# Nanobody substitutions against an archaeal dihydroneopterin aldolase

Target, dihydroneopterin aldolase: MIDPARKYFHCTDRERAIFESGIKLGAIFHQYTGVPINESNREDIERTIEKSVMLQPFVKSVSVSINIDGHGNTSFRYMSLSGDMLDVRLTIKYKDQEVNARMQYMQDLDYPLMYLEE

Starting nanobody (numbered sequentially): QVQLVETGGGLVQAGGSLRLSCVASGGNFTSNFMGWFRQAPGKERDFVAGIIVPPNFIYYQDSVKGRFTISRDNAKNTVYLQMNSLKPEDTAVYYCKANIPLPSSPGEGIEVWGRGTLVTVSS

Here is the predicted structure of the unmutated complex.
């Protein structure tokens, strides 16, 4: 593993892994919201985001599910991907540390929560 | 700030071809999505074609499949739309769009639009 930025971090390896998980989830939210999507391309867009994220450093695995149900569209019209549609599971590995994180819209909180999973 | 500038629009006969270019400039540019939309008079802006990089996934609105081709030159920060077999219903202002992450302003700076370039297809 090559980590040329290590000298700028003043934290434990676990703290670094947690930090990286937040950055990756935040990047997905910011880089892919607004992407044109409908039912006919939904699965292709899910796999495309997964492939892109797997290229990032320290990513062990990622799973993306996009829920367009309840947004009232037909398969012919395109909508903008929004954060409340995303359900992302992410595993970061930094050295010997593994961290599982998730981005999920929480109905009771009315916002997409990014958090650590056990 | 990132700016998108479209060129290549104009007047063309039905059955003809045009190539649109969109050059992204300014700032520290990172974009996973670039694409084309169009807006005909009195209509809503419609998606035309998009490219996601990485891993280089390309998709089109059904009405332009087989006639239009999108491509991207990352070294030049440029996206192209080759439009062949043009029809009068392709007449519109064509807009380039990019999604740009802005950590301090979620949603506001995610979408950047060009000024548009007019394409007129005469019968």
């Amino acid at each position: 593993m090559i980590d040329p930025a290590r000298k700028y971090f003043h934290c434990t390896d676990r703290e670094r892994a947690i930090f990286e998980s937040g950055i990756k989830l935040g990047a997905i939210f910011h880089q892919y919201t607004g992407v044109p999507i409908n039912e006919s391309n939904r699965e292709d867009i899910e796999r495309t985001i997964e492939k892109s994220v797997m290229l990032q450093p320290f990513v062990k695995s990622v799973s993306v599910s996009i829920n367009i149900d309840g947004h009232g569209n037909t398969s012919f019209r395109y909508m903008s991907l929004s954060g409340d549609m995303l359900d992302v599971r992410l595993t970061i590995k930094y050295k010997d540390q593994e961290v599982n994180a998730r981005m999920q819209y929480m109905q009771d909180l009315d916002y997409p929560l990014m958090y650590l999973e056990e | 700030q990132v700016q998108l500038v479209e060129t290549g629009g104009g007047l063309v006969q039905a059955g003809g071809s045009l190539r649109l270019s969109c050059v992204a400039s300014g700032g520290n540019f990172t974009s996973n999505f670039m694409g084309w939309f169009r807006q005909a008079p009195g209509k809503e802006r419609d998606f035309v074609a998009g490219i996601i990089v990485p891993p280089n996934f390309i998709y089109y609105q059904d009405s332009v499949k087989g006639r239009f081709t999108i491509s991207r030159d990352n070294a030049k920060n440029t996206v192209y739309l080759q439009m062949n077999s043009l029809k009068p219903e392709d007449t519109a202002v064509y807009y380039c769009k990019a999604n740009i992450p802005l950590p301090s302003s979620p949603g506001e700076g995610i979408e950047v639009w060009g000024r548009g370039t007019l394409v007129t297809v005469s019968s």

All structures and binding effects described here came from computation rather than experiment.

## CDR3 beside target Gly34

The first mutant changed binder glutamate 111 to tyrosine. The glutamate had only grazed target Gly34 and Ser80. Predicted affinity increased, making this mutant the template. Tyr111 lay against Gly34, whose lack of a side chain probably left room for a flat ring. Elsewhere, binder Pro54 and Asn99 gained hydrogen bonds to target Ser52 and Gln31, respectively.

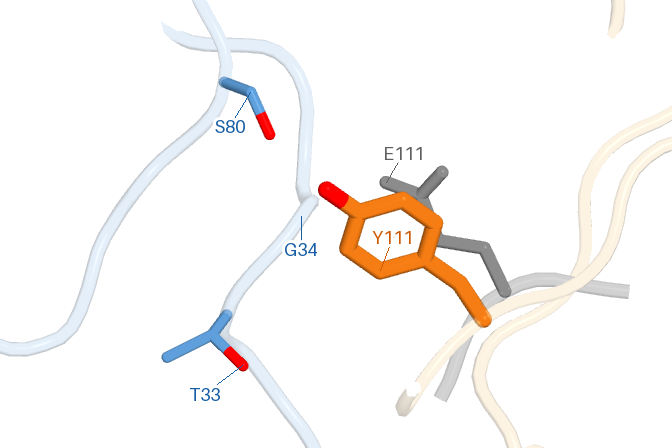
Glutamate 111 to tyrosine near target Thr33, Gly34 and Ser80, with the old side chain gray, the new one orange and target residues blue. Only one of the repeated predictions is pictured each time, with dashes for its possible hydrogen bonds; some don't hold up in repeat predictions, and the text doesn't count them.

## CDR2 and the neighboring loops

The next mutant combined asparagine 32 to leucine (CDR1), proline 54 to valine (CDR2) and proline 101 to threonine (CDR3). Asn32 had touched target Gln31 and hydrogen-bonded to Tyr32, Pro54 had met Ser52 and Leu55, and Pro101 had brushed His30. Predicted affinity decreased sharply. Leu32 still touched Gln31, but Val54 and Thr101 made only faint contacts. Losing the hydrogen bonds to Tyr32 and Ser52 may have contributed.

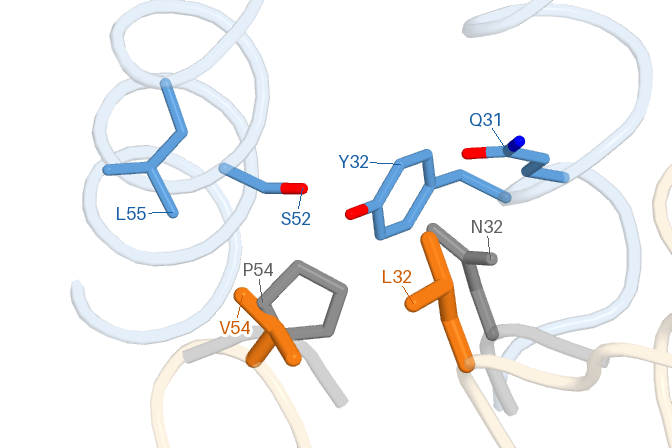
Asparagine 32 to leucine and proline 54 to valine, with target Gln31, Tyr32, Ser52 and Leu55.

Proline 55 to alanine was then combined with proline 101 to threonine and glycine 109 to isoleucine. Pro55 had rested against target Thr48 and Lys51, Pro101 had skimmed His30, and Gly109 had lacked a stable partner. Predicted affinity was essentially unchanged, and the template was kept. The nanobody shifted, leaving Ala55 loosely near Tyr32 and Thr48, Thr101 free and Ile109 against Thr33. Gains and losses apparently balanced.

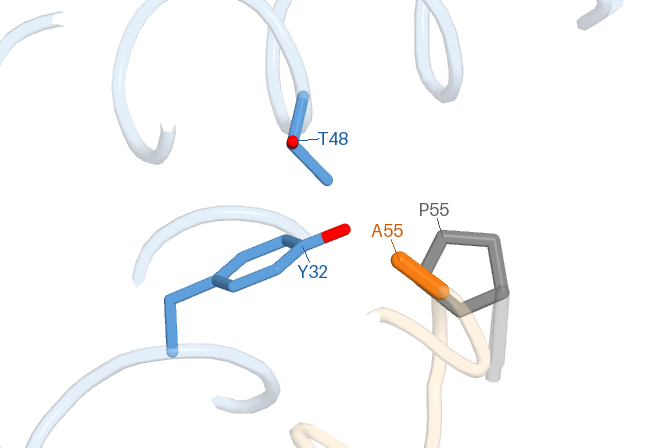
Proline 55 to alanine near target Tyr32 and Thr48, with the old binder overlaid on the new pose.

Another mutant carried phenylalanine 57 to leucine, tyrosine 59 to lysine and isoleucine 110 to tyrosine. Phe57 had covered target Asp44, Ile45 and Thr48. Tyr59 had hydrogen-bonded to the Pro36 backbone and touched Ile45 and Tyr78, while Ile110 had met Thr33. There was a large decrease in predicted affinity. No reliable binding position emerged, although removing both CDR2 rings plausibly cost nonpolar contact.

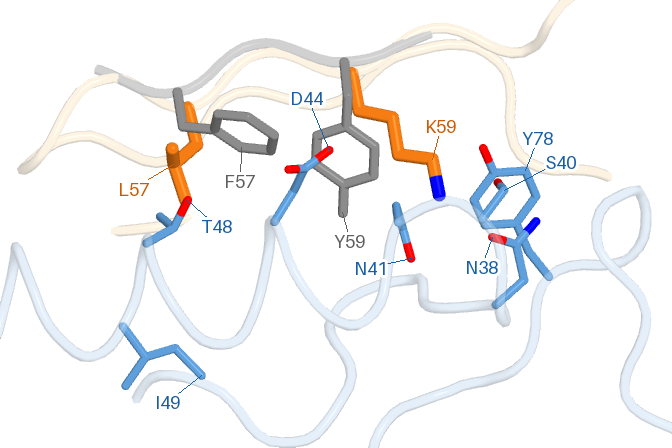
Tyrosine 59 to lysine and phenylalanine 57 to leucine, overlaid on the template pose near target Asn41, Asp44, Thr48 and Tyr78.

Proline 54 to valine was also tested alone, replacing the residue that met target Ser52 and Leu55. Predicted affinity decreased steeply. The complex could not be modelled with confidence. Proline restricts the backbone, so with Pro55 still adjacent, valine may have favored an ill-fitting loop shape.

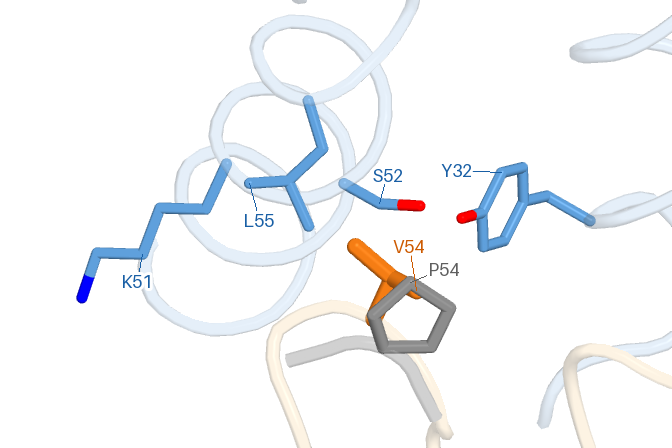
Proline 54 to valine, overlaid on the template pose near target Tyr32, Lys51, Ser52 and Leu55.

Asparagine 32 to serine, tyrosine 59 to arginine and tyrosine 111 to phenylalanine came next. The original residues had hydrogen-bonded to target Tyr32, hydrogen-bonded to Pro36 and covered Gly34, respectively. Together they greatly decreased predicted affinity. The nanobody bound differently in the model, with Ser32 grazing Gly34 and Pro36, Arg59 at Thr48, and Phe111 against Pro36, Asn38 and Tyr78. These contacts apparently could not replace the original ones.

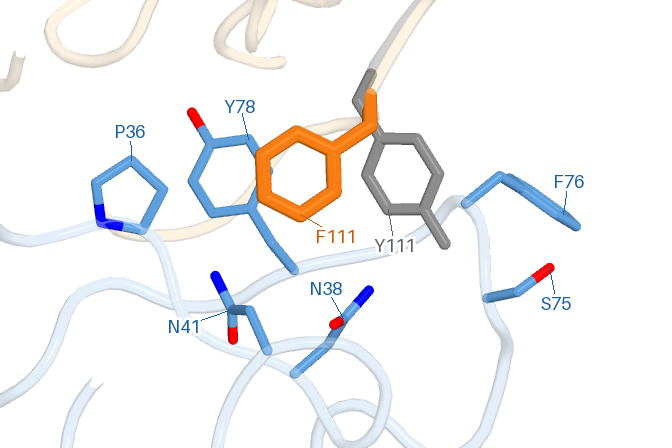
Tyrosine 111 to phenylalanine near target Pro36, Asn38, Phe76 and Tyr78, with the old binder overlaid on the new pose.

A single substitution, proline 55 to lysine, altered the residue lying against target Thr48 and Lys51. Predicted affinity decreased substantially. The mutant found no dependable placement. A long, positive side chain may have been crowded here or repelled by Lys51.

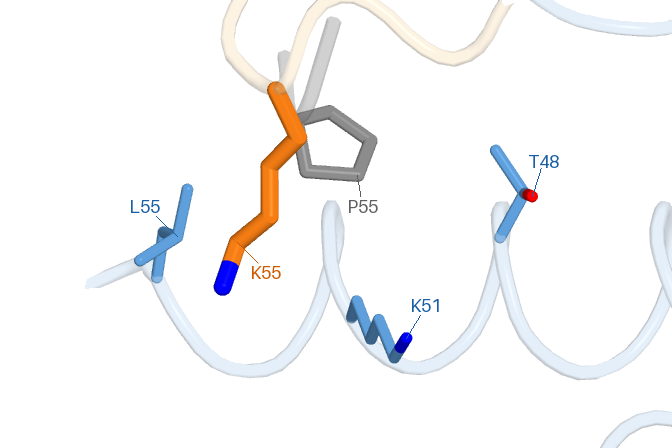
Proline 55 to lysine, overlaid on the template pose near target Thr48, Lys51 and Leu55.

The following mutant joined proline 54 to valine, proline 55 to alanine and proline 101 to threonine. These prolines had touched target Ser52 and Leu55, Thr48 and Lys51, and, faintly, His30. Predicted affinity increased, and all three substitutions entered the template. Val54 now nestled against Gln31 and Tyr32, Ala55 made light contacts and Thr101 had no steady partner. Binder Ile52 moved from Thr48 to Tyr32 and Val35. Because valine had fared badly with Pro55 present, even alongside Thr101, alanine probably let the loop settle into a new fit.

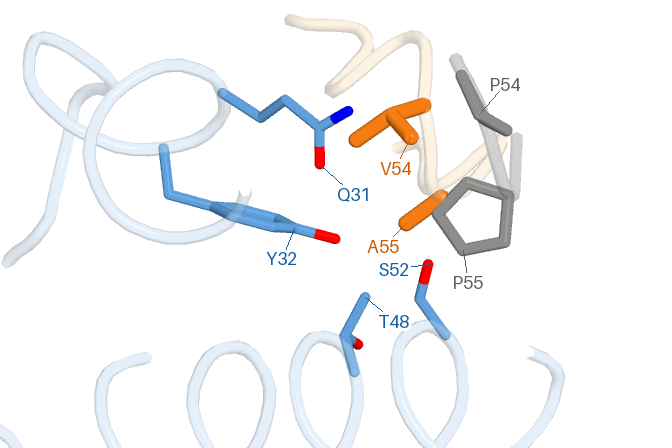
Proline 54 to valine and proline 55 to alanine near target Gln31, Tyr32, Thr48 and Ser52, with the old binder overlaid on the new pose.

## The surface from target His30 to Pro36

On this template, phenylalanine 33 to tryptophan accompanied valine 54 to serine and phenylalanine 57 to alanine. Phe33 had contacted target Val35 and Pro36, Val54 had met Gln31 and Tyr32, and Phe57 had covered Thr48. A steep decrease in predicted affinity followed. The binding position became uncertain, perhaps because two nonpolar side chains shrank while another grew bulkier.

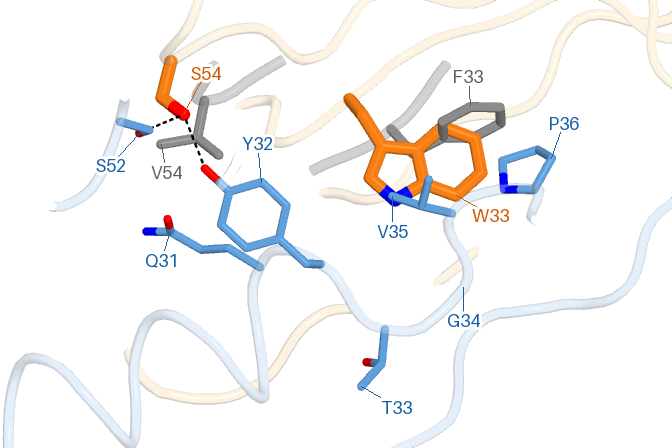
Phenylalanine 33 to tryptophan and valine 54 to serine, with target Gln31 through Pro36 and Ser52.

Serine 31 to alanine, asparagine 32 to leucine and glycine 109 to isoleucine were tested together. Of the old residues, only Asn32 had a steady partner, target Gln31. Predicted affinity increased, and this mutant became the template. Leu32 leaned against His30, Ile109 brushed His30 and Thr33, and Ala31 remained free. Nonpolar cover around the histidine ring may have helped, though no substitution was isolated. Leucine also sacrificed no bond to Tyr32 this time, since Asn32 had already lost it.

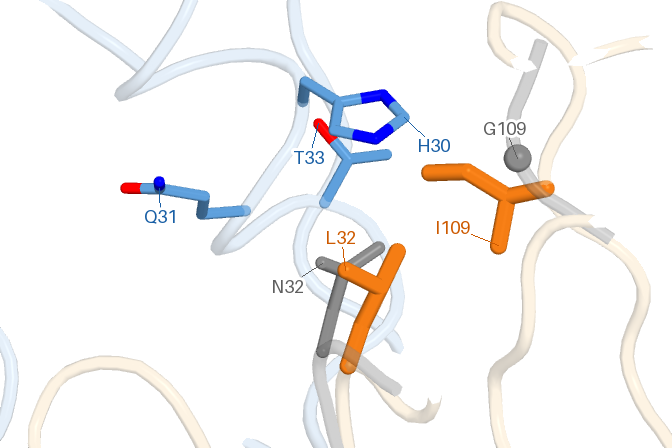
Asparagine 32 to leucine and glycine 109 to isoleucine, with target His30, Gln31 and Thr33.

The next substitutions were valine 54 to threonine, alanine 55 to glutamine and threonine 101 to isoleucine. Val54 had met target Gln31 and Tyr32, Ala55 had skimmed Tyr32, Thr48 and Ser52, and Thr101 had by now reached His30. Predicted affinity decreased markedly. Thr54 hydrogen-bonded to Gln31, Gln55 bonded to Tyr32 and Ser52, and Ile101 stayed at His30. However, binder Leu32 lost His30 and Ile52 lost Val35. The new bonds may not have repaid those losses and the cost of stripping water from polar groups.

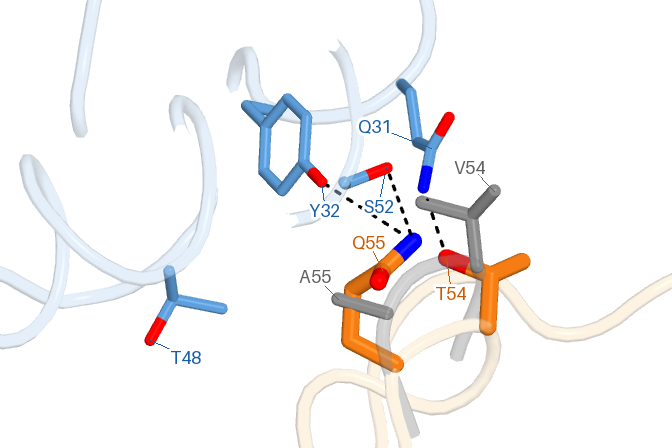
Alanine 55 to glutamine and valine 54 to threonine, with target Gln31, Tyr32, Thr48 and Ser52.

Another mutant combined leucine 32 to tyrosine, phenylalanine 33 to glycine and tyrosine 111 to serine. These positions had covered target His30, Val35 with Pro36, and Gly34, respectively. The decrease in predicted affinity was large. No trustworthy complex was obtained, possibly because losing the rings at 33 and 111 uncovered the center of the site.

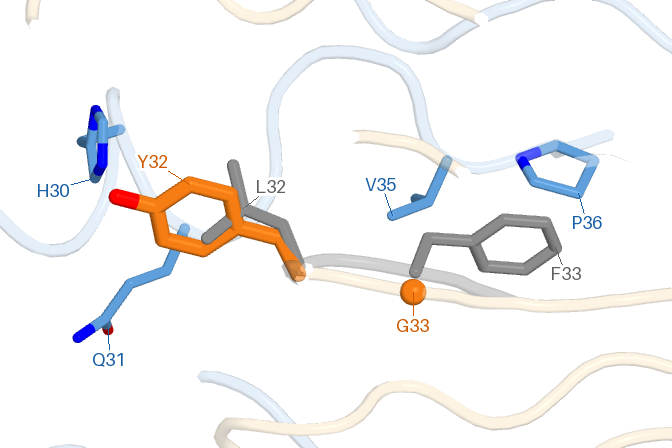
Leucine 32 to tyrosine and phenylalanine 33 to glycine, overlaid on the template pose near target His30, Gln31, Val35 and Pro36.

## The flanks at target Ile45 and His30

Phenylalanine 33 to tryptophan was next paired with tyrosine 59 to serine and isoleucine 109 to threonine. Phe33 had covered target Val35 and Pro36, Tyr59 had bonded to Pro36 and touched Asn41 and Ile45, and Ile109 had grazed His30 and Thr33. Predicted affinity decreased strongly. Trp33 retained both partners, but Ser59 only brushed Asn41 and Thr109 only brushed His30. Serine was probably too short to replace the tyrosine.

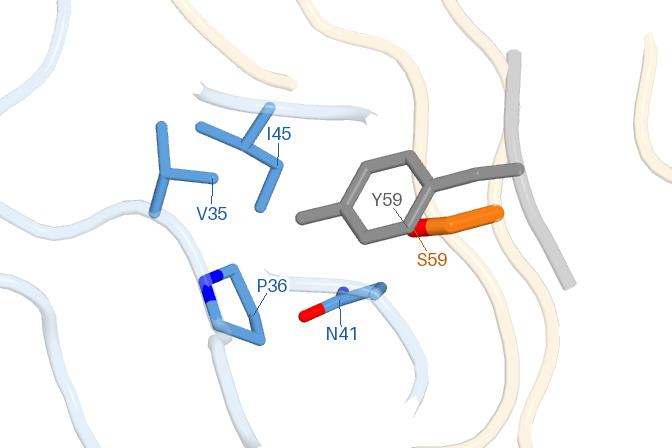
Tyrosine 59 to serine, with target Val35, Pro36, Asn41 and Ile45.

A further mutant carried phenylalanine 57 to tryptophan, tyrosine 59 to aspartate and isoleucine 109 to tyrosine. Phe57 had touched target Thr48, Tyr59 had spanned Pro36, Asn41 and Ile45, and Ile109 had skimmed His30 and Thr33. The combination decreased predicted affinity severely. Trp57 spread across Asp44, Ile45 and Thr48, Asp59 hydrogen-bonded to Asn41, and Tyr109 met His30. These gains apparently did not offset losing the Pro36 backbone bond and Leu32's contact with His30.

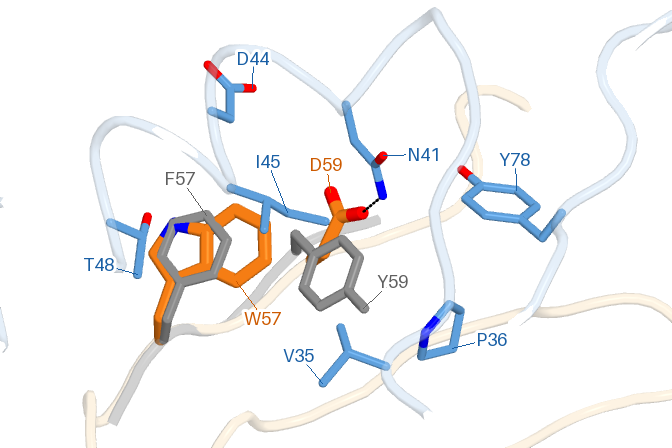
Phenylalanine 57 to tryptophan and tyrosine 59 to aspartate, with target Pro36, Asn41, Asp44, Ile45 and Thr48.

Glycine 107 to glutamate changed a CDR3 residue in faint contact with target His30. Predicted affinity held about level, and the template was retained. Glu107 was just as peripheral, which probably explained the tolerance, although Leu32 slipped off His30.

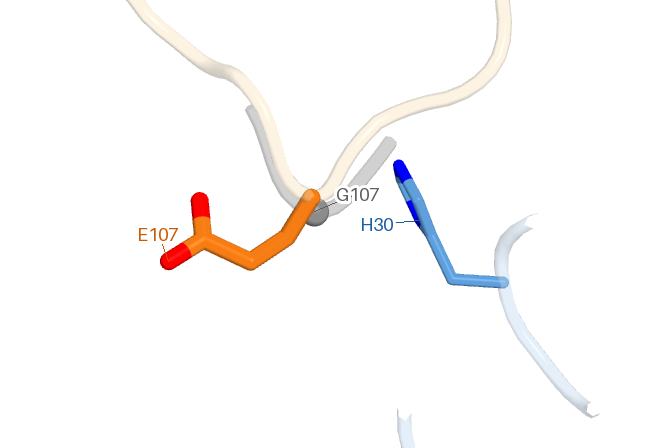
Glycine 107 to glutamate beside target His30.

## The interface as a whole

The best design carried Ala31, Leu32, Val54, Ala55, Thr101, Ile109 and Tyr111. Its interface was confidently modelled, and its predicted affinity far exceeded that of the starting nanobody.

Final sequence: QVQLVETGGGLVQAGGSLRLSCVASGGNFTALFMGWFRQAPGKERDFVAGIIVVANFIYYQDSVKGRFTISRDNAKNTVYLQMNSLKPEDTAVYYCKANITLPSSPGEIIYVWGRGTLVTVSS

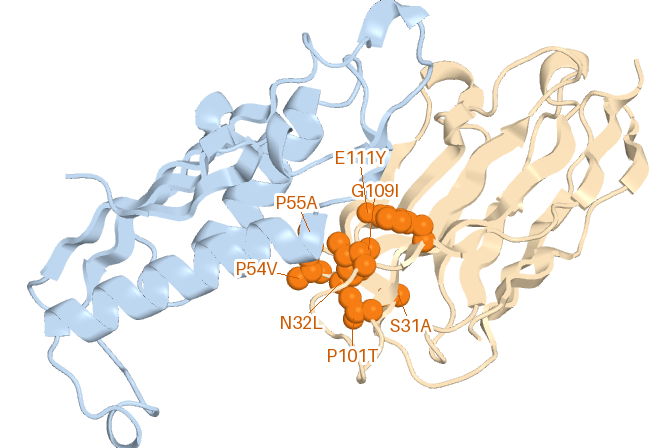
The final complex, with the target pale blue, the binder pale orange and side chains that differ from the start as orange spheres.

The predictions favored aromatic cover around target Pro36, supplied by binder Phe33, Tyr59 and framework Phe37 and Phe47, with Phe57 on target Thr48 and Tyr111 on Gly34. Binder Tyr59 and Asn99 added hydrogen bonds to the backbones of Pro36 and Gly34. Aliphatic side chains suited the adjoining surface: binder Ile52 and Val54 around target Tyr32, and Leu32 beside Thr101 at target His30. Val54 was favored only with a small alanine at 55.

The predictions argued against long polar or positive side chains at 55, and against trading nonpolar contact for extra hydrogen bonds. Every mutant replacing Phe33, Phe57 or Tyr59 also had much lower predicted affinity. Those substitutions always came in combinations, but the predictions favored keeping all three rings.